Researcher: The target is an Hpt domain-containing protein from Planctomycetota.

Target sequence: MADQSSRPGSGPIHSEFAGDPEMKELIELFLSELPQRIESINAAFRDGDAATLTRLTHQLRGASAGYGFPTLGSAAGEIEDRLRTLGKAAAPLALAKVSAEVNTLIDLCRRASAA

Starting antibody Fv: VH: QVQLVQSGAEVKKPGASVKVSCKASGYTISDYGMSWVRQAPGQGLEWMGVIFKNGEIEYAQKLQGRVTMTTDTSTSTAYMELRSLRSDDTAVYYCARFFYYSLNVWGQGTTVTVSS VL: DIQMTQSPSSLSASVGDRVTITCRASEDIENVLSWYQQKPGKAPKLLIYAADKLQTGVPSRFSGSGSGTDFTLTISSLQPEDFATYYCQQFVKGGTFGQGTKLEIK

This is the structural model for those sequences.
């Protein structure tokens, strides 16, 4: 339900737990940290730092699911999975192959923060 | 002002080595990778390799075994050394800052002439 | 290695013309392609990165498009200062350049 309503447009993405008062403060904390996670993810990608990018996307994957942002979690998971396929013994340039996925994740995170 | 300033022109004989320096100013050299590109007279750009900020290096296959790239963070200077020079190594050699899988700041170039 | 083939090798155009230059990669490079301008006796200058992103300070008449293997640089209204040689570059497997396209003003 929530992932279909949050995917197609350019509008804000809301937590599927937005209606739960117990989750309100936790969702707000997650969203407040999201700009820093975006900056860190972009820097790791920019620099060809596969180990850091894998760690950051893994962490975001789990946190996104936990706070009701399955679209963000799926986008982070796609990057993590691609890196395991591409980046084992490969030079840092192999990260170039996830450029589109990184851009998508950053866009989704910005749309979640705008809500 | 972000700037890359390279060492002066070199004239070498076949079999010698050349080491070109590239001094960075206006930014912290260890925050970015550095690539080297050469251009023979009247020819296009030829990529030589890249050293990443984490110290990992990829050289062009054609040059593997003859080229060494290093960075000295204490002097904010990158180096490229090309060994066993041949006449077809005559070119202008550029350093360029690696950023987002592109080269966004370039040095002025260093002419290396290899002749007997 | 990934080979980059530019077309045409040279072209002549008039001020105000719309100019397109193409670059083809020998294998899928997604959007990891950059375009450079080089004037005689000068270092290259980055115009476009990530296929379609305009580098800071580059005029908006320059644009890039494409993904996968086929890419285009467009100059929407050619200016006298655009006389130069243009190169594409991939940074997926090594950092190979195209052979260049020389743009001459008629």
């Amino acid at each position: 339900m929530a992932d279909q309503s949050s995917r197609p447009g350019s509008g804000p993405i809301h937590s599927e737990f937005a209606g739960d008062p117990e989750m309100k403060e936790l969702i707000e904390l997650f969203l407040s940290e999201l700009p820093q996670r975006i900056e860190s993810i972009n820097a790791a990608f920019r620099d060809g730092d596969a180990a850091t990018l894998t760690r950051l996307t893994h962490q975001l994957r789990g946190a996104s699911a936990g706070y009701g942002f399955p679209t963000l979690g799926s986008a982070a998971g796609e990057i993590e999975d691609r890196l395991r396929t591409l980046g084992k013994a490969a030079a840092p340039l192999a990260l170039a192959k996830v450029s589109a996925e990184v851009n998508t994740l950053i866009d989704l995170c910005r749309r979640a923060s705008a809500a | 002002q972000v700037q890359l300033v390279q060492s002066g022109a070199e004239v070498k004989k076949p079999g010698a080595s050349v080491k070109v320096s590239c001094k960075a100013s206006g930014y912290t050299i260890s925050d970015y990778g550095m690539s080297w590109v050469r251009q023979a007279p009247g020819q296009g750009l030829e990529w030589m390799g890249v050293i990443f900020k984490n110290g990992e290096i990829e050289y062009a296959q054609k040059l593997q075994g003859r080229v060494t790239m290093t960075t000295d963070t204490s002097t904010s200077t990158a180096y490229m050394e090309l060994r066993s020079l041949r006449s077809d190594d005559t070119a202008v050699y550029y350093c360029a800052r690696f950023f987002y899988y592109s080269l966004n700041v370039w040095g002025q170039g260093t002419t290396v002439t290899v002749s007997s | 290695d990934i080979q980059m083939t530019q077309s045409p090798s040279s072209l002549s155009a008039s001020v105000g013309d719309r100019v397109t230059i193409t670059c083809r990669a020998s294998e899928d490079i997604e959007n990891v392609l950059s375009w450079y301008q080089q004037k005689p006796g000068k270092a290259p200058k980055l115009l476009i990165y990530a296929a379609d992103k305009l580098q800071t300070g580059v005029p908006s008449r320059f644009s890039g498009s494409g993904s996968g293997t086929d890419f285009t640089l467009t100059i929407s209204s050619l200016q006298p200062e655009d006389f130069a040689t243009y190169y594409c570059q991939q940074f997926v497997k090594g950092g190979t350049f195209g052979q260049g396209t020389k743009l001459e003003i008629k």

Modeller: All structures and effects on binding here are computed predictions, not measurements.

Researcher: Numbering each chain sequentially, what happens with heavy-chain Phe98Tyr and light-chain Phe91Leu?

Modeller: The predicted effect is negative. Both phenylalanines rest against target Leu93 in the starting design, our template, but the new design cannot be placed reliably. Adding a hydroxyl to one ring and removing the other ring may disturb that hydrophobic fit.

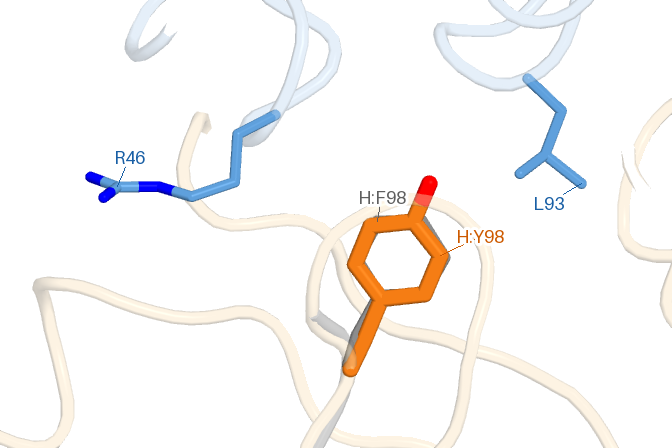
Heavy-chain Phe98Tyr overlaid on the template pose near Arg46 and Leu93, with the old side chain gray, the new orange and target residues blue. Each close-up shows one of several predicted models, with close polar atoms joined by dashes; only those that persist from model to model count as bonds in the text.

Researcher: What about heavy-chain Lys53Asn and Glu58Leu?

Modeller: They are predicted to be damaging. In the template, Lys53 forms a salt bridge with target Asp47, and Glu58 lies against target Leu93. The new binding position is uncertain; neutral asparagine cannot keep the charge pairing, which may contribute.

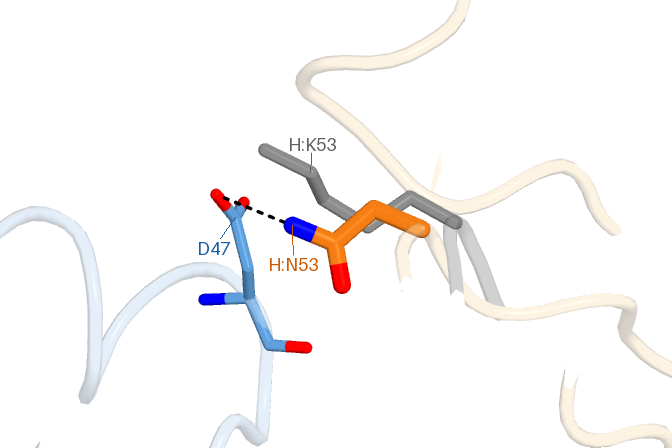
Heavy-chain Lys53Asn with target Asp47.

Researcher: And heavy-chain Phe99Glu with Tyr101Gln?

Modeller: This pair has a negative predicted effect. Phe99 leans on target Arg46, while Tyr101 hydrogen-bonds to the target's Phe45 backbone and nestles among Phe45, Leu93, Leu95 and Ala96. No dependable pose emerges, perhaps because polar side chains replace the rings' broad surfaces poorly.

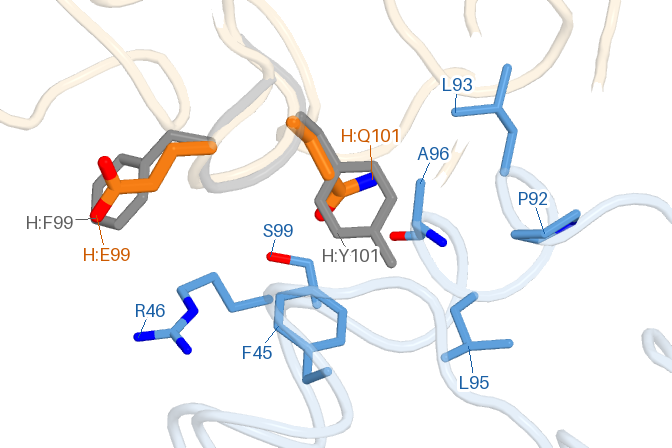
Heavy-chain Tyr101Gln and Phe99Glu overlaid on the template pose near target Phe45, Arg46 and Ala96.

Researcher: How does heavy-chain Tyr101Trp fare with light-chain Val92Ala?

Modeller: The design is predicted to be damaging, and its placement is unclear. Tryptophan is aromatic but bulkier, and lacks tyrosine's hydroxyl for bonding to the target backbone. Alanine also trims the side chain touching target Lys97, so either could matter.

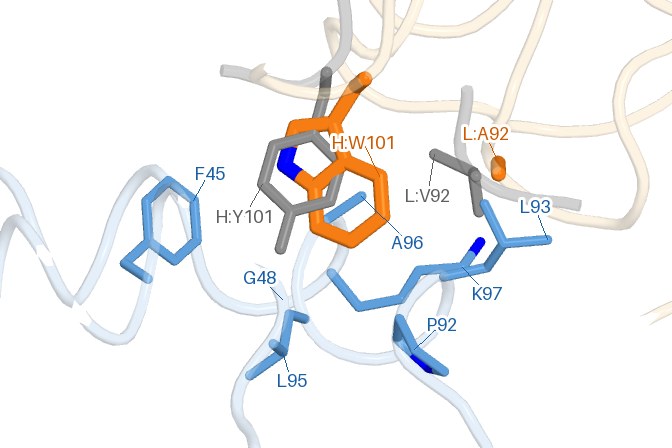
Heavy-chain Tyr101Trp and light-chain Val92Ala near target Phe45, Ala96 and Lys97.

Researcher: Take heavy-chain Tyr101Asp and light-chain Val32Ile.

Modeller: The predicted effect is negative. Tyr101 and Val32 both meet target Ala96 in the template. With no reliable new pose, I can only infer that a short, charged aspartate suits this nonpolar patch badly, or that isoleucine crowds it.

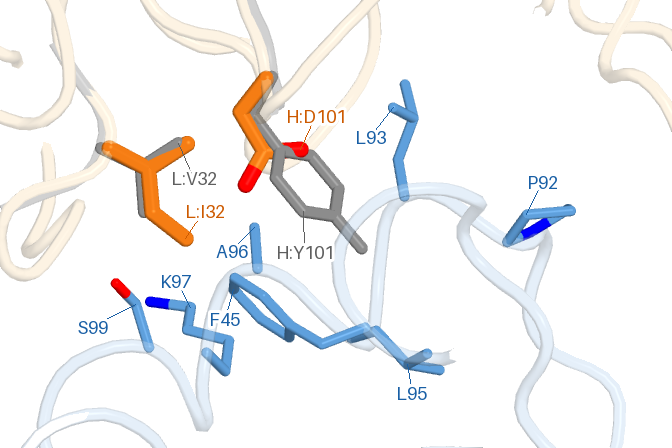
Heavy-chain Tyr101Asp and light-chain Val32Ile overlaid on the template pose near target Phe45 and Ala96.

Researcher: What of heavy-chain Glu56Gly and Tyr100Leu, plus light-chain Val32Tyr?

Modeller: Together they are predicted to be damaging, leaving the pose unresolved. Glycine removes the side chain touching target Pro92. Leucine cannot reproduce Tyr100's hydrogen bond to target Asn42 or its ring against Phe45 and Arg46. Tyrosine may also be too large beside target Ala96.

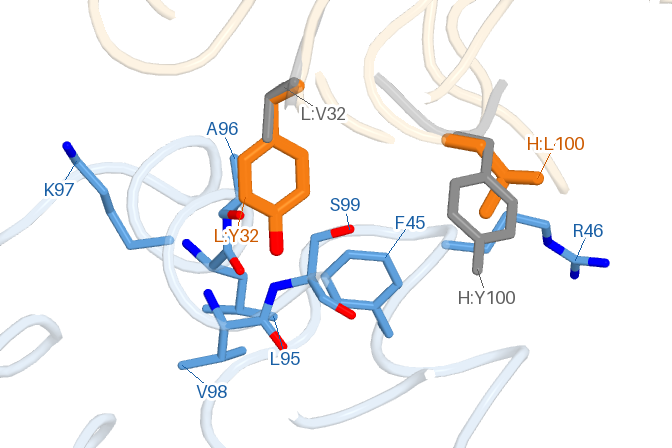
Heavy-chain Tyr100Leu and light-chain Val32Tyr overlaid on the template pose near target Phe45, Arg46 and Ala96.

Researcher: And heavy-chain Phe52Gln with Phe99Asn?

Modeller: Their predicted effect is negative. Phe52 covers target Pro92 and Leu93, and Phe99 meets target Arg46. The design has no trustworthy placement, possibly because amides offer less nonpolar surface at both sites.

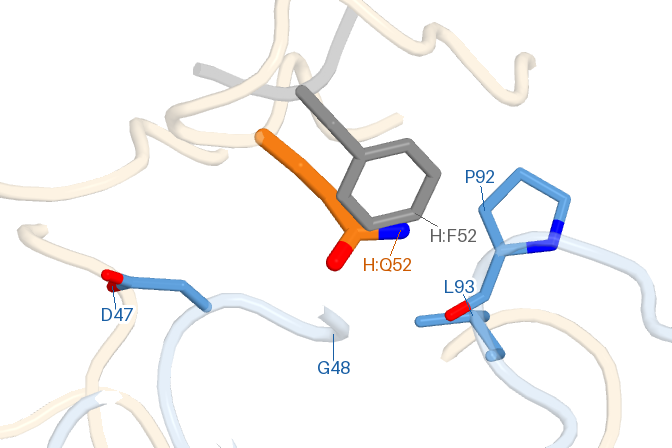
Heavy-chain Phe52Gln near target Pro92 and Leu93.

Researcher: What about heavy-chain Phe99Tyr with light-chain Asn31Asp and Val92Ser?

Modeller: The combination is predicted to be advantageous and becomes the template. Tyr99 keeps a ring against target Arg46, Asp31 keeps the hydrogen bond to target Ser99, and Ser92 only grazes target Lys97 and its neighbours.

Elsewhere, heavy-chain Val50, Phe52 and Glu58 gain contacts with target Leu93, Gly48 and Ala91, respectively. Heavy-chain Glu56 leaves Pro92, Tyr101 leaves Leu95, and Tyr100 loses its Asn42 bond. The antibody seems to resettle, and no single change can take the credit.

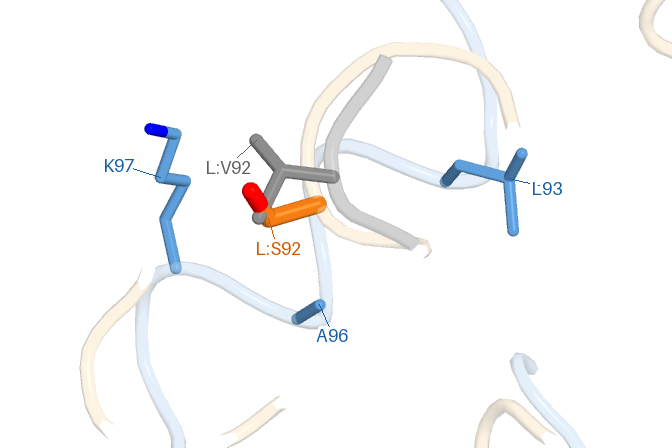
Light-chain Val92Ser near target Leu93, Ala96 and Lys97.

Researcher: From there, heavy-chain Tyr100His and Tyr101Asn?

Modeller: The predicted effect is strongly negative. In this template, Tyr100 lies against target Arg46, their backbones hydrogen-bonded, while Tyr101 still grips Phe45. The smaller replacements give no convincing pose, suggesting that the tyrosines help seat this CDR-H3 loop.

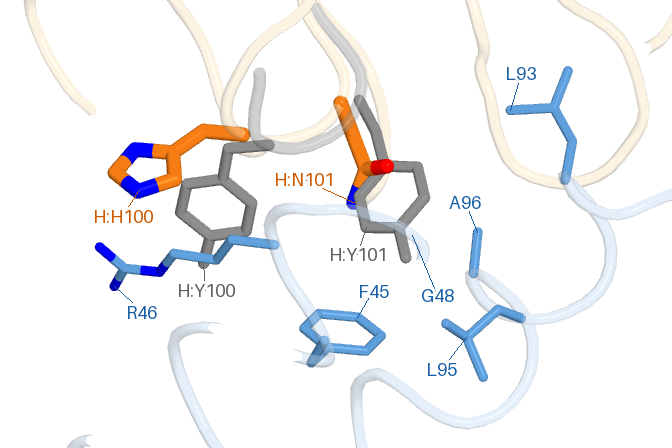
Heavy-chain Tyr101Asn and Tyr100His overlaid on the template pose near target Phe45 and Arg46.

Researcher: How about heavy-chain Tyr100Phe with light-chain Ser92Leu and Gly94Pro?

Modeller: That is predicted to be very damaging, with the pose left uncertain. Phenylalanine retains the ring that meets target Arg46, losing only the hydroxyl. Ser92 and Gly94 merely brush the target around Leu93, so added bulk and proline's rigidity might distort their loop. The causes cannot be separated.

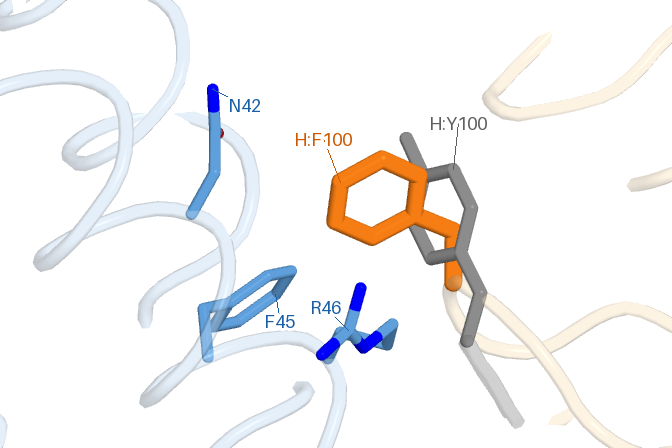
Heavy-chain Tyr100Phe near target Asn42, Phe45 and Arg46.

Researcher: And heavy-chain Glu58Asp with Tyr101Arg?

Modeller: A large negative effect is predicted, and no reliable pose. Glu58 lies along target Ala91 to Leu93 and hydrogen-bonds to the Leu93 backbone, which shorter aspartate may not reach. Arginine would bring charge into Tyr101's nonpolar niche.

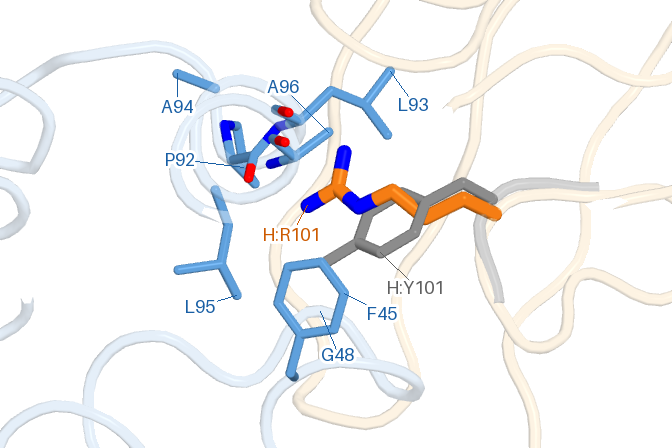
Heavy-chain Tyr101Arg overlaid on the template pose near target Phe45, Leu93 and Ala96.

Researcher: What happens with heavy-chain Tyr100Trp and Tyr101Leu?

Modeller: These are predicted to be highly damaging, and the placement is doubtful. Leucine cannot make Tyr101's side-chain hydrogen bond to target Phe45, and tryptophan may fit poorly beside target Arg46. Hydrophobicity alone seems insufficient.

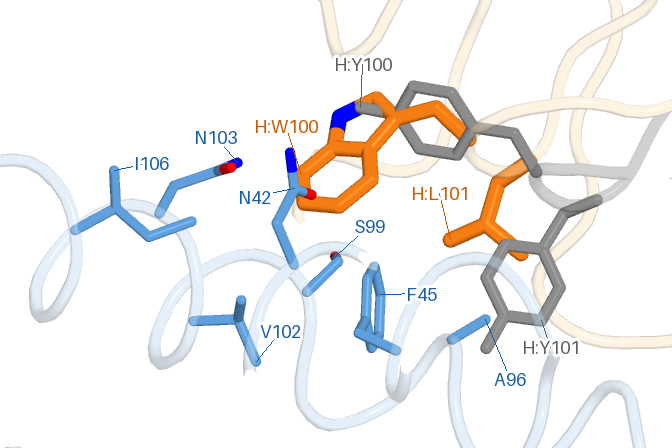
Heavy-chain Tyr101Leu and Tyr100Trp near target Asn42, Phe45 and Ala96.

Researcher: Consider heavy-chain Phe52Met and light-chain Glu30Ser.

Modeller: The predicted effect is positive, making this the template. Flexible, nonpolar methionine keeps the contacts with target Gly48, Pro92 and Leu93. Ser30 touches only lightly, giving up glutamate's packing on target Lys97 and its bond to the Ala100 backbone, but it removes a negative charge near target Glu101, which may help.

Heavy-chain Glu56 and Tyr101 regain Pro92 and Leu95, respectively, while Glu58 loses its backbone bond to Leu93.

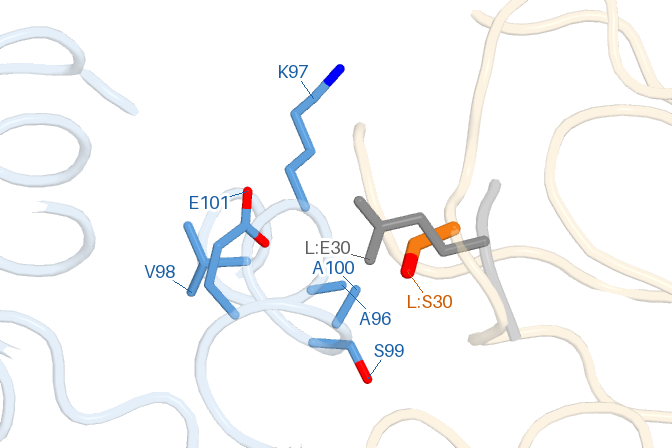
Light-chain Glu30Ser near target Lys97, Ala100 and Glu101.

Researcher: And heavy-chain Val50Ile with light-chain Ser92Trp?

Modeller: The prediction is strongly negative. Ile50 still touches target Leu93, and Trp92 adds target Ala96 and a backbone hydrogen bond to the existing Lys97 contact. However, heavy-chain Trp47 and Glu58 lose Leu93, and light-chain Glu27 loses its salt bridge with Lys97. The extra bulk may displace more useful contacts than it creates.

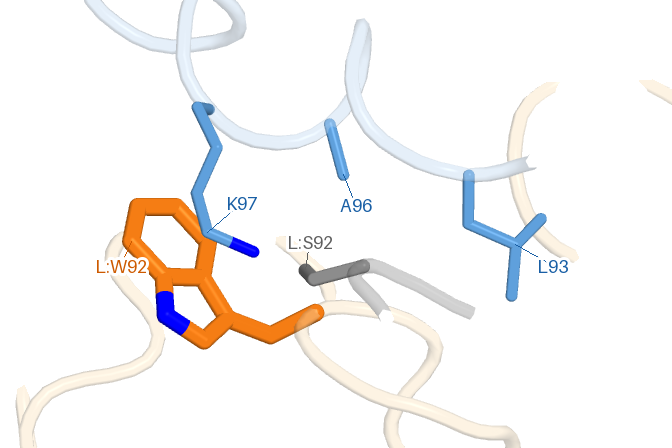
Light-chain Ser92Trp near target Leu93, Ala96 and Lys97.

Researcher: What about heavy-chain Phe98Trp and light-chain Lys93Gly?

Modeller: This pair is predicted to be advantageous and is carried forward as the template. Trp98 keeps target Leu93 and extends to Arg46 and Asp47, although heavy-chain Tyr101 loses Leu95. Light-chain position 93 has no consistent target contact before or after. The larger ring plausibly helps, but glycine could act indirectly.

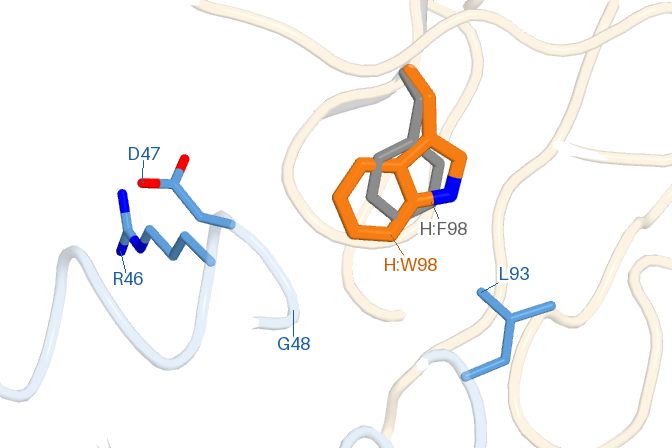
Heavy-chain Phe98Trp near target Arg46, Asp47 and Leu93.

Researcher: How do heavy-chain Glu58Gln and light-chain Ser30Asp fare?

Modeller: They are predicted to be tolerated, with essentially no change, so the template stays. Gln58 keeps target Pro92 and Leu93, adding Ala91 and a hydrogen bond to the Leu93 backbone. Asp30 bonds to the target's Ala100 backbone, and light-chain Ser92 gains a backbone bond to Lys97. Negative charge returns near target Glu101, perhaps offsetting those gains.

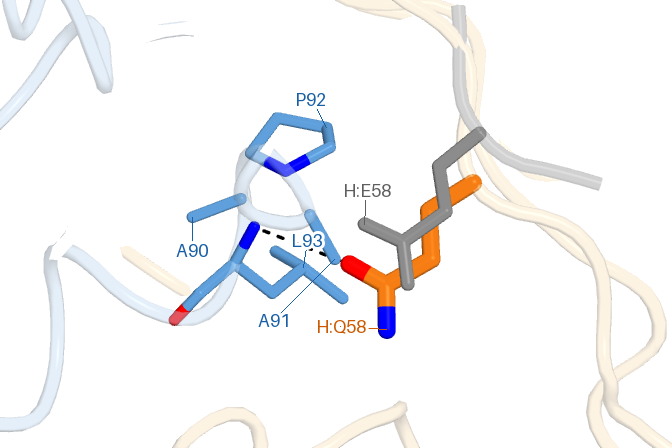
Heavy-chain Glu58Gln near target Ala91, Pro92 and Leu93.

Researcher: And heavy-chain Tyr100Phe with Tyr101Lys?

Modeller: The predicted effect is sharply negative, without a credible pose. Phenylalanine could in principle preserve Tyr100's packing on target Phe45 and Arg46. Lysine, though, replaces the ring against Phe45 and Ala96 with a flexible, charged chain, a plausible liability.

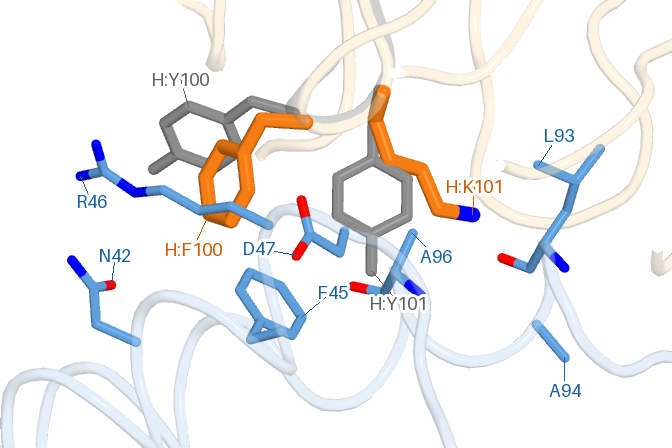
Heavy-chain Tyr101Lys and Tyr100Phe overlaid on the template pose near target Phe45, Arg46 and Ala96.

Researcher: Which design is best overall?

Modeller: The one combining heavy-chain Phe52Met, Phe98Trp and Phe99Tyr with light-chain Glu30Ser, Asn31Asp, Val92Ser and Lys93Gly. It is predicted to be far better than the start, with a confidently modelled interface.

Its sequence is: VH: QVQLVQSGAEVKKPGASVKVSCKASGYTISDYGMSWVRQAPGQGLEWMGVIMKNGEIEYAQKLQGRVTMTTDTSTSTAYMELRSLRSDDTAVYYCARWYYYSLNVWGQGTTVTVSS VL: DIQMTQSPSSLSASVGDRVTITCRASEDISDVLSWYQQKPGKAPKLLIYAADKLQTGVPSRFSGSGSGTDFTLTISSLQPEDFATYYCQQFSGGGTFGQGTKLEIK

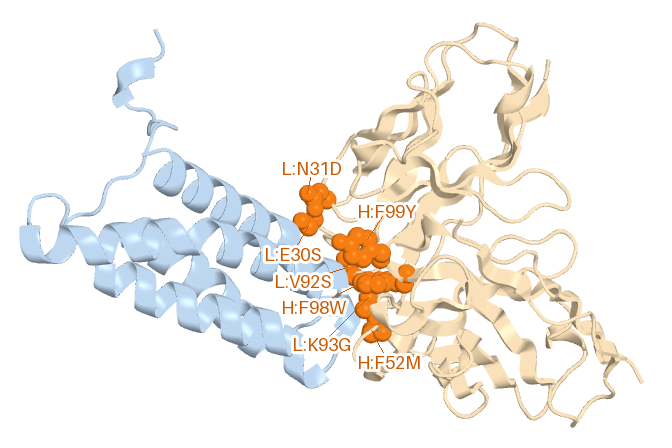
The whole final complex, with the target pale blue, the binder pale orange and side chains that differ from the start as orange spheres.

Researcher: What does this target want from a binder?

Modeller: The predictions favor aromatic heavy-chain residues against target Phe45 to Asp47: tryptophan at 98 and tyrosines at 99, 100 and 101. Tyr101 combines packing with a hydrogen bond to the Phe45 backbone. Every design replacing Tyr100 or Tyr101 fares worse, though always alongside other changes.

They also favor enclosing target Leu93 with heavy-chain Trp47, Val50, Met52 and Trp98 and light-chain Phe91, with glutamate or glutamine at heavy-chain 58. Light-chain Val32 covers target Ala96. Polar partners complete the interface: heavy-chain Lys53 for target Asp47, light-chain Glu27 for Lys97, and light-chain Asp31 for Ser99 and Asn103.

The predictions argue against trading the heavy-chain CDR-H3 rings for small or charged side chains, against bulk at light-chain 92 and, more tentatively, against negative charge near target Glu101.